# Side-chain variants of a minibinder against a Synechococcales nucleotidyltransferase

The starting design is a 93-residue helical minibinder that lies across a largely helical face of a Synechococcales nucleotidyltransferase.

Target sequence: MTDGSSPLLDDLLAALERDSSKSQPLLQDPSQVDSELGRDLLDVICMQFLAIGEALKRFERQWPGLLQAEFPSVDWKGAMGFRDVIAHQYFDLDSEQVLLICEQSLPQRIAAVRALRQSQ

Starting binder sequence: MTKEKLDELVEEILSAMQDMDLDKLKEVYEKMKSYVEAGEGEELKEVVDDLKEFIEEAKELAEKRGIKIHKPFLELFMYKGNPLDELEEIENQ

Structure prediction before any mutation:
């Protein structure tokens, strides 16, 4: 895994980092999810997860099995499938579930993508 | 149309999605339209029309509702269908 992967990894890392940064105000004060600012943040967060899902699916097609082999502790199938969960449930979205993913799953995904990007 | 050019279009749309940036998306639209006009991108004709409609509808909804582009962009991406799916179908032929 080297040539041809860098732009996709750059996009993926940018989206993951944006999810991390945009979620911080809501993780620090969950009551903000009901505010206009909080709803705008959730919209940005959701769009990043949709983009992450698309980028991961495209990466998996080009390099089958690589993500799971190099980073077996990360639930890559869950990360790819979360895009579909958001798309199906957007108007009835569980903001607590979204924020939980941001708090507990993003750090491992960011670390994994950074490591892949550096090894290219 | 080459796989390399299709890859570029997919990545440009993905980038515009991440930013929810209609200007970036319009730039991709113009690029795809130029391929069709040059006779290189016949398979892109429907995607060009759908992308134009996406951009116009997102802008109209934001203006009509008096809100930021983020919500109309996200709603149309989720429920009307997105250009990435169309391009990936072409890519997989």
């Amino acid at each position: 895994m080297t040539d041809g992967s860098s732009p996709l990894l750059d996009d993926l890392l940018a989206a993951l980092e944006r999810d991390s940064s945009k979620s911080q105000p809501l993780l620090q004060d969950p009551s903000q999810v009901d505010s206009e600012l909080g709803r705008d943040l959730l919209d940005v967060i959701c769009m990043q997860f949709l983009a992450i899902g698309e980028a991961l699916k495209r990466f998996e097609r080009q390099w089958p099995g690589l993500l799971q082999a190099e980073f077996p502790s990360v639930d890559w199938k869950g990360a790819m499938g979360f895009r579909d969960v958001i798309a199906h449930q957007y108007f009835d979205l569980d903001s607590e579930q979204v924020l939980l993913i941001c708090e507990q799953s993003l750090p491992q995904r960011i670390a994994a993508v950074r490591a892949l990007r550096q090894s290219q | 149309m080459t796989k390399e050019k299709l890859d570029e279009l997919v990545e440009e749309i993905l980038s515009a999605m991440q930013d929810m940036d209609l200007d970036k998306l319009k730039e991709v639209y113009e690029k795809m339209k130029s391929y069709v006009e040059a006779g290189e991108g016949e398979e892109l004709k429907e995607v060009v029309d759908d992308l134009k409609e996406f951009i116009e509808e997102a802008k109209e909804l934001a203006e009509k509702r008096g809100i930021k582009i983020h919500k109309p962009f996200l709603e149309l991406f989720m429920y009307k269908g997105n250009p990435l799916d169309e391009l990936e179908e072409i890519e997989n032929q």

Binder M17 in helix 1, M20 in the following loop, and F73 and L74 in helix 4 gather around target M47. Beside this hydrophobic center, binder M78 rests on target A87 and Y90. Salt bridges flank it: binder K68 and K71 pair with target D40 and D43, while binder D7, E88 and E91 meet target R58 and R61.

All structures are predictions, and designs are ranked by a computational score, not by experiment. Each variant is built from and compared with the best design so far. In close-ups, the old side chain is gray, the new one orange and target residues blue.

## L74H and M78F

Both edits fall in helix 4, where binder L74 packed against target D43, M47 and Y90, and binder M78 against target A87 and Y90. The variant ranked far worse. It had no confident pose, so its contacts are unknown. A polar histidine may suit the hydrophobic center poorly, and a rigid phenyl ring may not fit where flexible methionine did, but the effects cannot be separated.

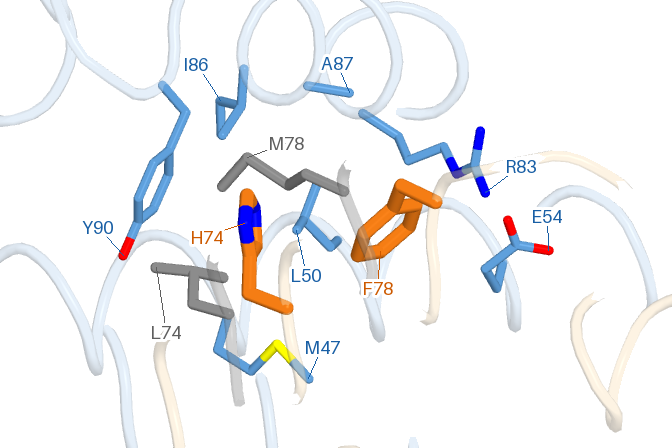
Binder L74H and M78F with target M47, L50, E54, R83, I86, A87 and Y90. Throughout, dashed lines are the polar contacts of just the one model drawn; the text follows the consensus of the predictions, so the two can differ.

## K71Q and Y79E

Binder K71 in helix 4 formed a salt bridge with target D43 and a hydrogen bond with target Y90, while binder loop residue Y79 grazed target F91. The pair ranked far worse, and the binder could not be placed confidently. Removing a positive charge and adding a negative one may both disfavor docking near the target's aspartates.

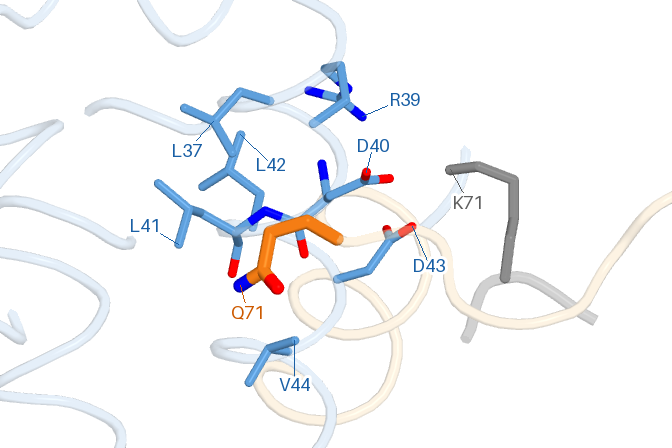
Binder K71Q, laid onto the earlier design's pose, with target L37 and R39 through V44.

## E88Y

In helix 5, binder E88 paired with target R61 but also lay near the like-charged target E54. Tyrosine here ranked far worse, giving no reliable pose. The salt bridge may be worth more than the neighboring repulsion costs, or the ring may be too bulky for the site.

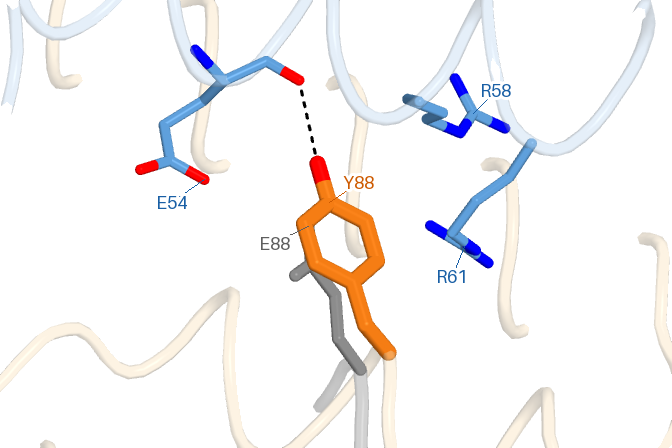
Binder E88Y with target E54, R58 and R61.

## K71N and N82W

Binder K71, the partner of target D43 and Y90, was changed along with binder N82, a loop residue that barely reached target R83. This variant ranked far worse. No confident complex emerged. Asparagine is short and neutral and cannot reproduce lysine's salt bridge, although the large tryptophan could also have disturbed the fit.

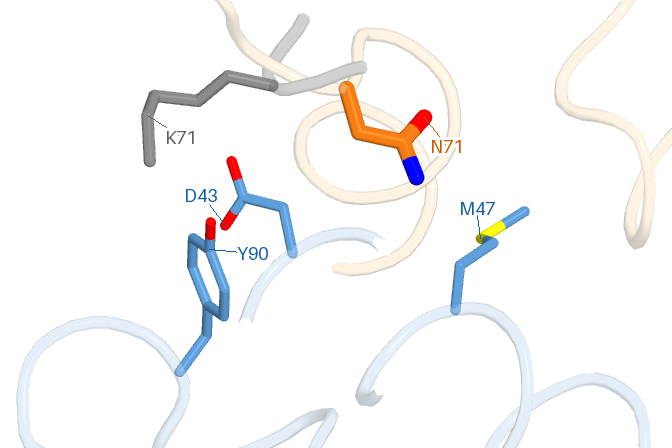
Binder K71N with target D43, M47 and Y90.

## E11D and H70Q

Binder E11 in helix 1 lightly touched target P7, L8 and D11, and binder H70 in helix 4 brushed target D43 and V44. The variant ranked better and became the running best. Binder D11 sat near the like-charged target D11, and binder Q70 made no steady contact, so neither explains the result directly. New packing of binder M20 on target D43 and binder M78 on target I86 suggests a small adjustment in seating.

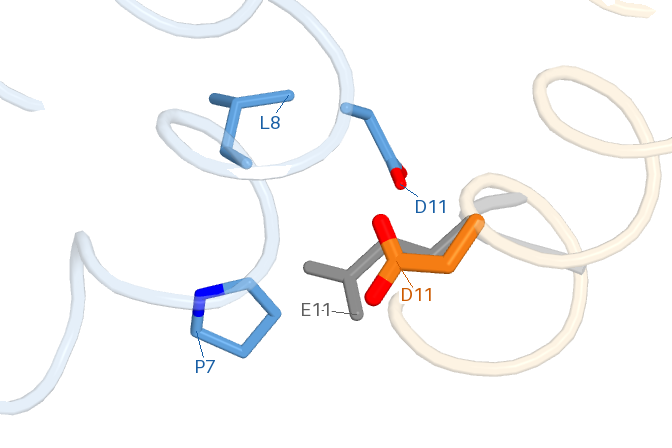
Binder E11D with target P7, L8 and D11.

## N92E

Binder N92, in helix 5, made only slight contact with target R61. The change to glutamate ranked worse. It formed a salt bridge with that arginine, while binder M20 lost its packing on target D43. Since binder E88 already paired with target R61, another acid may have added little while crowding negative charge on the helix.

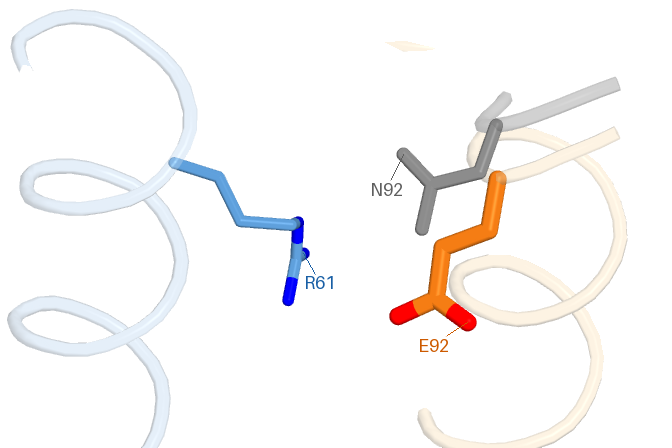
Binder N92E with target R61.

## V10A

Binder V10 in helix 1 packed against target R58. Alanine ranked about the same and was not kept. The smaller side chain barely reached the arginine, and packing was redistributed: binder L14 and F77 met target A55 and L50 respectively, while binder M17 left target L50 and A51, and binder M20 left target D43. These gains and losses may roughly cancel.

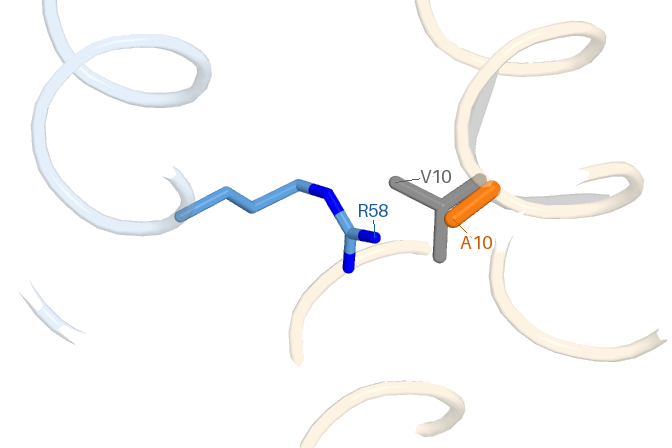
Binder V10A with target R58.

## L74I and E75G

In helix 4, binder L74 nestled among target D43, C46, M47 and Y90, while its neighbor E75 just reached target Y90. The variant ranked far worse and lacked a confident pose. Isoleucine keeps the hydrophobicity but branches nearer the backbone, and glycine tends to destabilize helices. Either could unsettle this central segment.

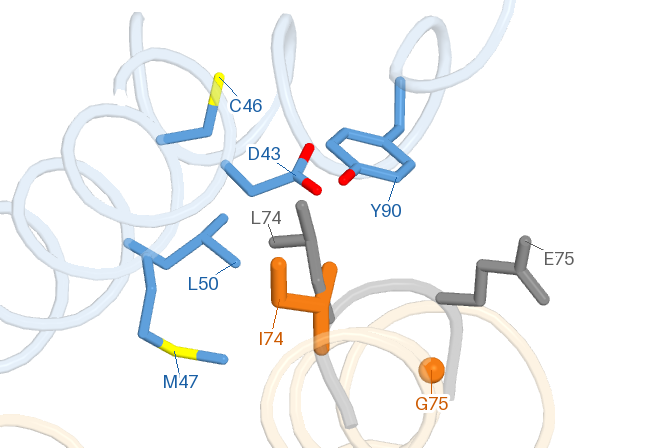
Binder L74I and E75G with target D43, C46, M47, L50 and Y90.

## D11A and L14E

In helix 1, binder D11 lay near target D11, and binder L14 lightly touched target L8, D11, A51, E54 and A55. The pair ranked far worse, with no dependable placement. Alanine would remove a repulsion, but glutamate would put charge into a partly nonpolar site bordered by acids. That mismatch is a plausible cause, though L14E was not tested alone.

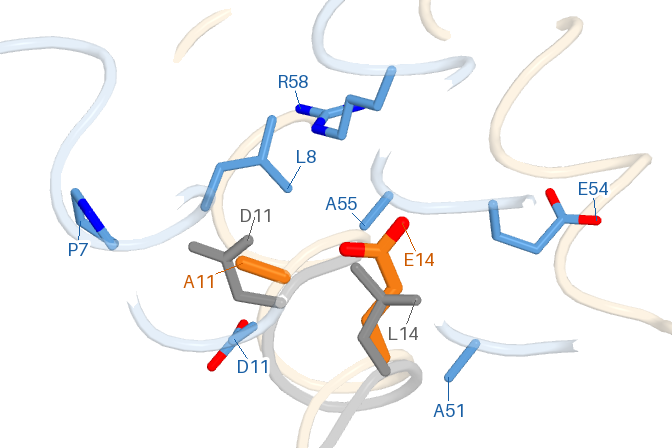
Binder L14E and D11A, laid onto the earlier design's pose, with target P7, L8, D11, A51, E54, A55 and R58.

## D21S

Binder D21, in the loop after helix 1, had no steady contact with the target. Serine ranked better and was carried forward. It made no steady contact either, though binder E75 gained packing on target F91 and binder M20 lost it on target D43. The contacts do not explain the result; reduced negative charge or altered loop geometry might contribute.

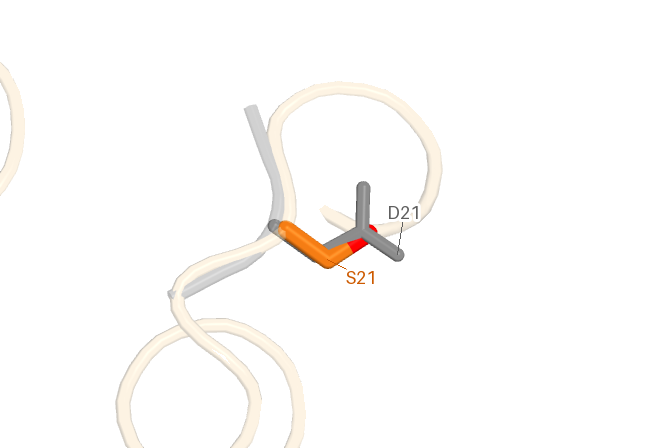
Binder D21S, with no target residue close enough to be drawn.

## D11E and M78S

Binder D11, near target D11, reverted to glutamate, while binder M78, which packed on target A87 and Y90, became serine. The variant ranked far worse. It yielded no confident pose. Because the starting design docked with glutamate at position 11, the loss of methionine's long nonpolar side chain is the likelier cause, although this pairing does not isolate it.

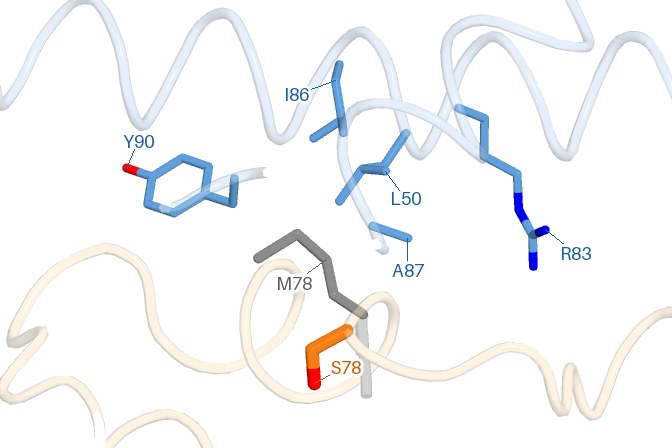
Binder M78S with target L50, R83, I86, A87 and Y90.

## Q18V and Q70Y

Binder Q18 in helix 1 hydrogen-bonded to the backbone of target D11 and packed on target A15, whereas binder Q70 had no steady partner. The variant ranked far better and became the running best.

Binder V18 packed on target D11 and A15 and kept the backbone hydrogen bonds to target R18 and Q48. Binder Y70 lay against target D40, D43 and V44 and hydrogen-bonded to that D40. Elsewhere, the like-charge contact between binder D11 and target D11 disappeared, as did binder K71's hydrogen bond to target Y90 and binder E75's packing on target F91. Tyrosine appears to extend the interface, and valine may suit the small target alanine, but their separate contributions are unknown.

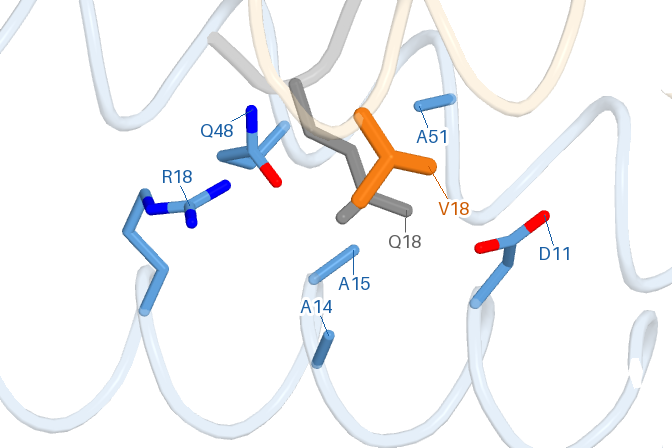
Binder Q18V with target D11, A14, A15, R18, Q48 and A51.

## F77E and E88M

Binder F77 in helix 4 packed on target M47 and made a backbone hydrogen bond to target R83; binder E88 paired with target R61 near target E54. The variant ranked far worse. Neither new residue held a steady contact, and the pose shifted. Binder D11, V18 and M20 picked up packing on target P7, A14 and R18, but binder D7 and D11 lost their salt bridges to target R58, and binder M17 left target L50. Charge in the hydrophobic center and removal of a flanking salt bridge could each have promoted the shift.

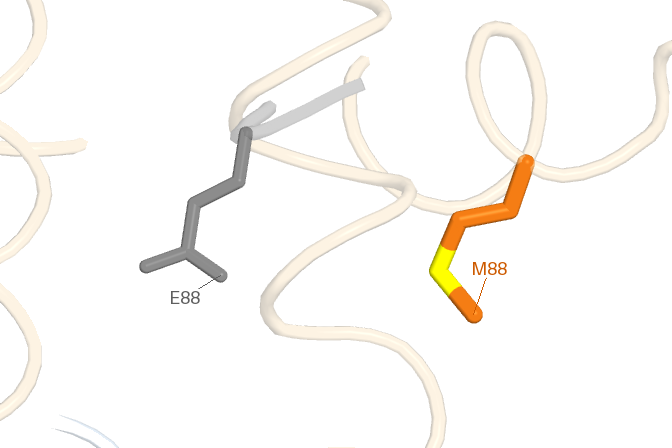
Binder E88M, with the old binder laid onto the new pose and no target residue close enough to be drawn.

## F73A

Binder F73 in helix 4 packed against target M47. Trimming it to alanine ranked far worse. Binder A73 had no steady contact, binder Y70 lost its hold on target D40, and binder L74 came off target D43, although binder M20 gained packing on target R18. The ring probably both covers the target methionine and helps position its neighbors.

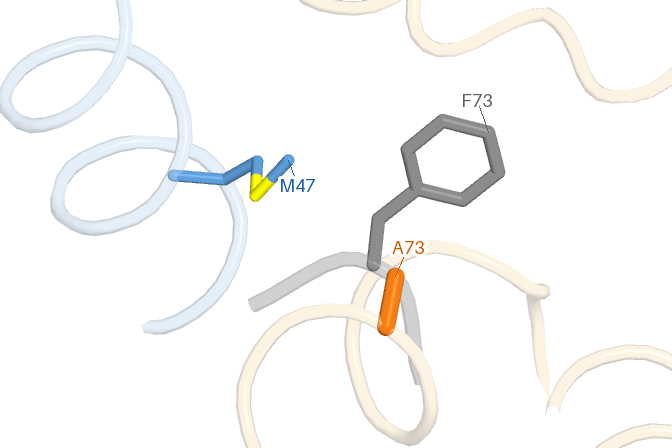
Binder F73A with target M47.

## E75K

Binder E75 in helix 4 packed on target Y90 and hydrogen-bonded to it. The charge reversal ranked about the same and was not retained. Lysine made no steady target contact, suggesting that the glutamate's interactions contribute little in this design.

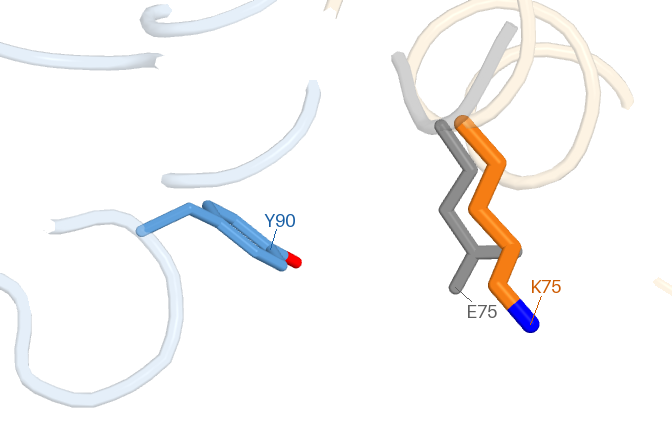
Binder E75K with target Y90.

## D11H and L74R

Binder D11 now formed a salt bridge with target R58, and binder L74 packed on target D43, C46, M47 and L50. The variant ranked worse. Binder H11 packed on target P7 and hydrogen-bonded to target D11, while binder R74 paired with target D43 and leaned on target Y90. Binder V18 also reached target A14, and binder E88 no longer lay close to target E54. These changes apparently did not make up for the lost leucine packing, the lost aspartate salt bridge, or both.

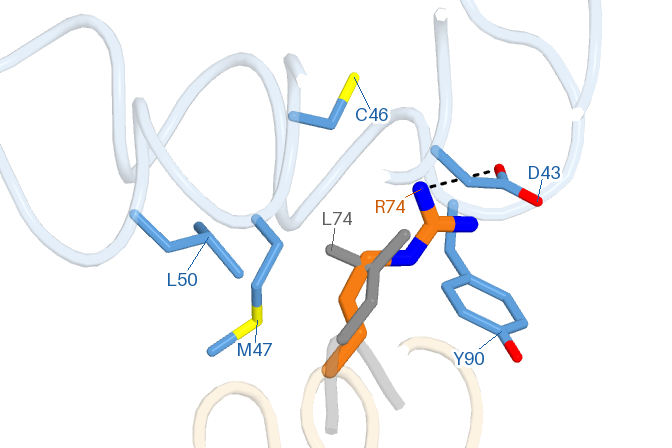
Binder L74R with target D43, C46, M47, L50 and Y90.

## The combination of E11D, Q18V, D21S and H70Y

The best design overall emerged from the Q18V and Q70Y trial. It ranked far better than the start and has a confidently predicted interface.

Final binder sequence: MTKEKLDELVDEILSAMVDMSLDKLKEVYEKMKSYVEAGEGEELKEVVDDLKEFIEEAKELAEKRGIKIYKPFLELFMYKGNPLDELEEIENQ

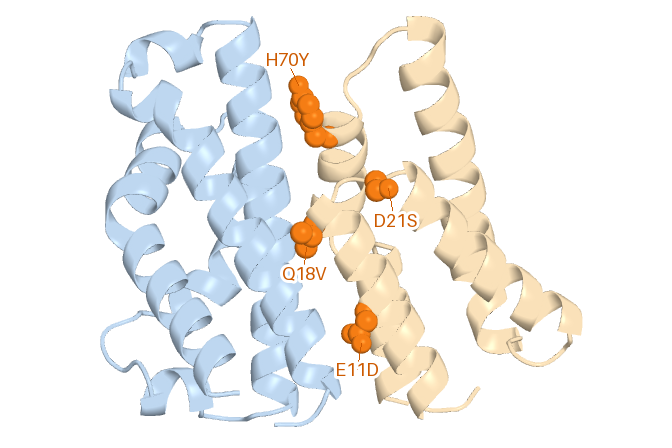
The whole final complex, with the target pale blue, the binder pale orange and side chains that differ from the start as orange spheres.

The predictions favor a hydrophobic cluster around target M47, supplied by binder M17, M20, F73, L74 and F77, with binder M78 covering target A87 and Y90. The evidence for a large nonpolar side chain is clearest at binder position 73, since positions 74, 77 and 78 were changed only in pairs. At the rim, the best design combines compact V18 with Y70, which both packs and hydrogen-bonds, and serine is favored over aspartate at loop position 21.

Around this center, the favored design matches charges: binder K68 faces target D40, binder D7, D11 and E91 face target R58, and binder E88 faces target R61. Binder positions 10 and 75 tolerated alanine and lysine respectively. The rankings argue against shrinking binder F73, replacing E88 or adding an acid at position 92. Less directly, they disfavor removing binder K71 or placing polar or charged side chains at binder positions 14, 74, 77 and 78.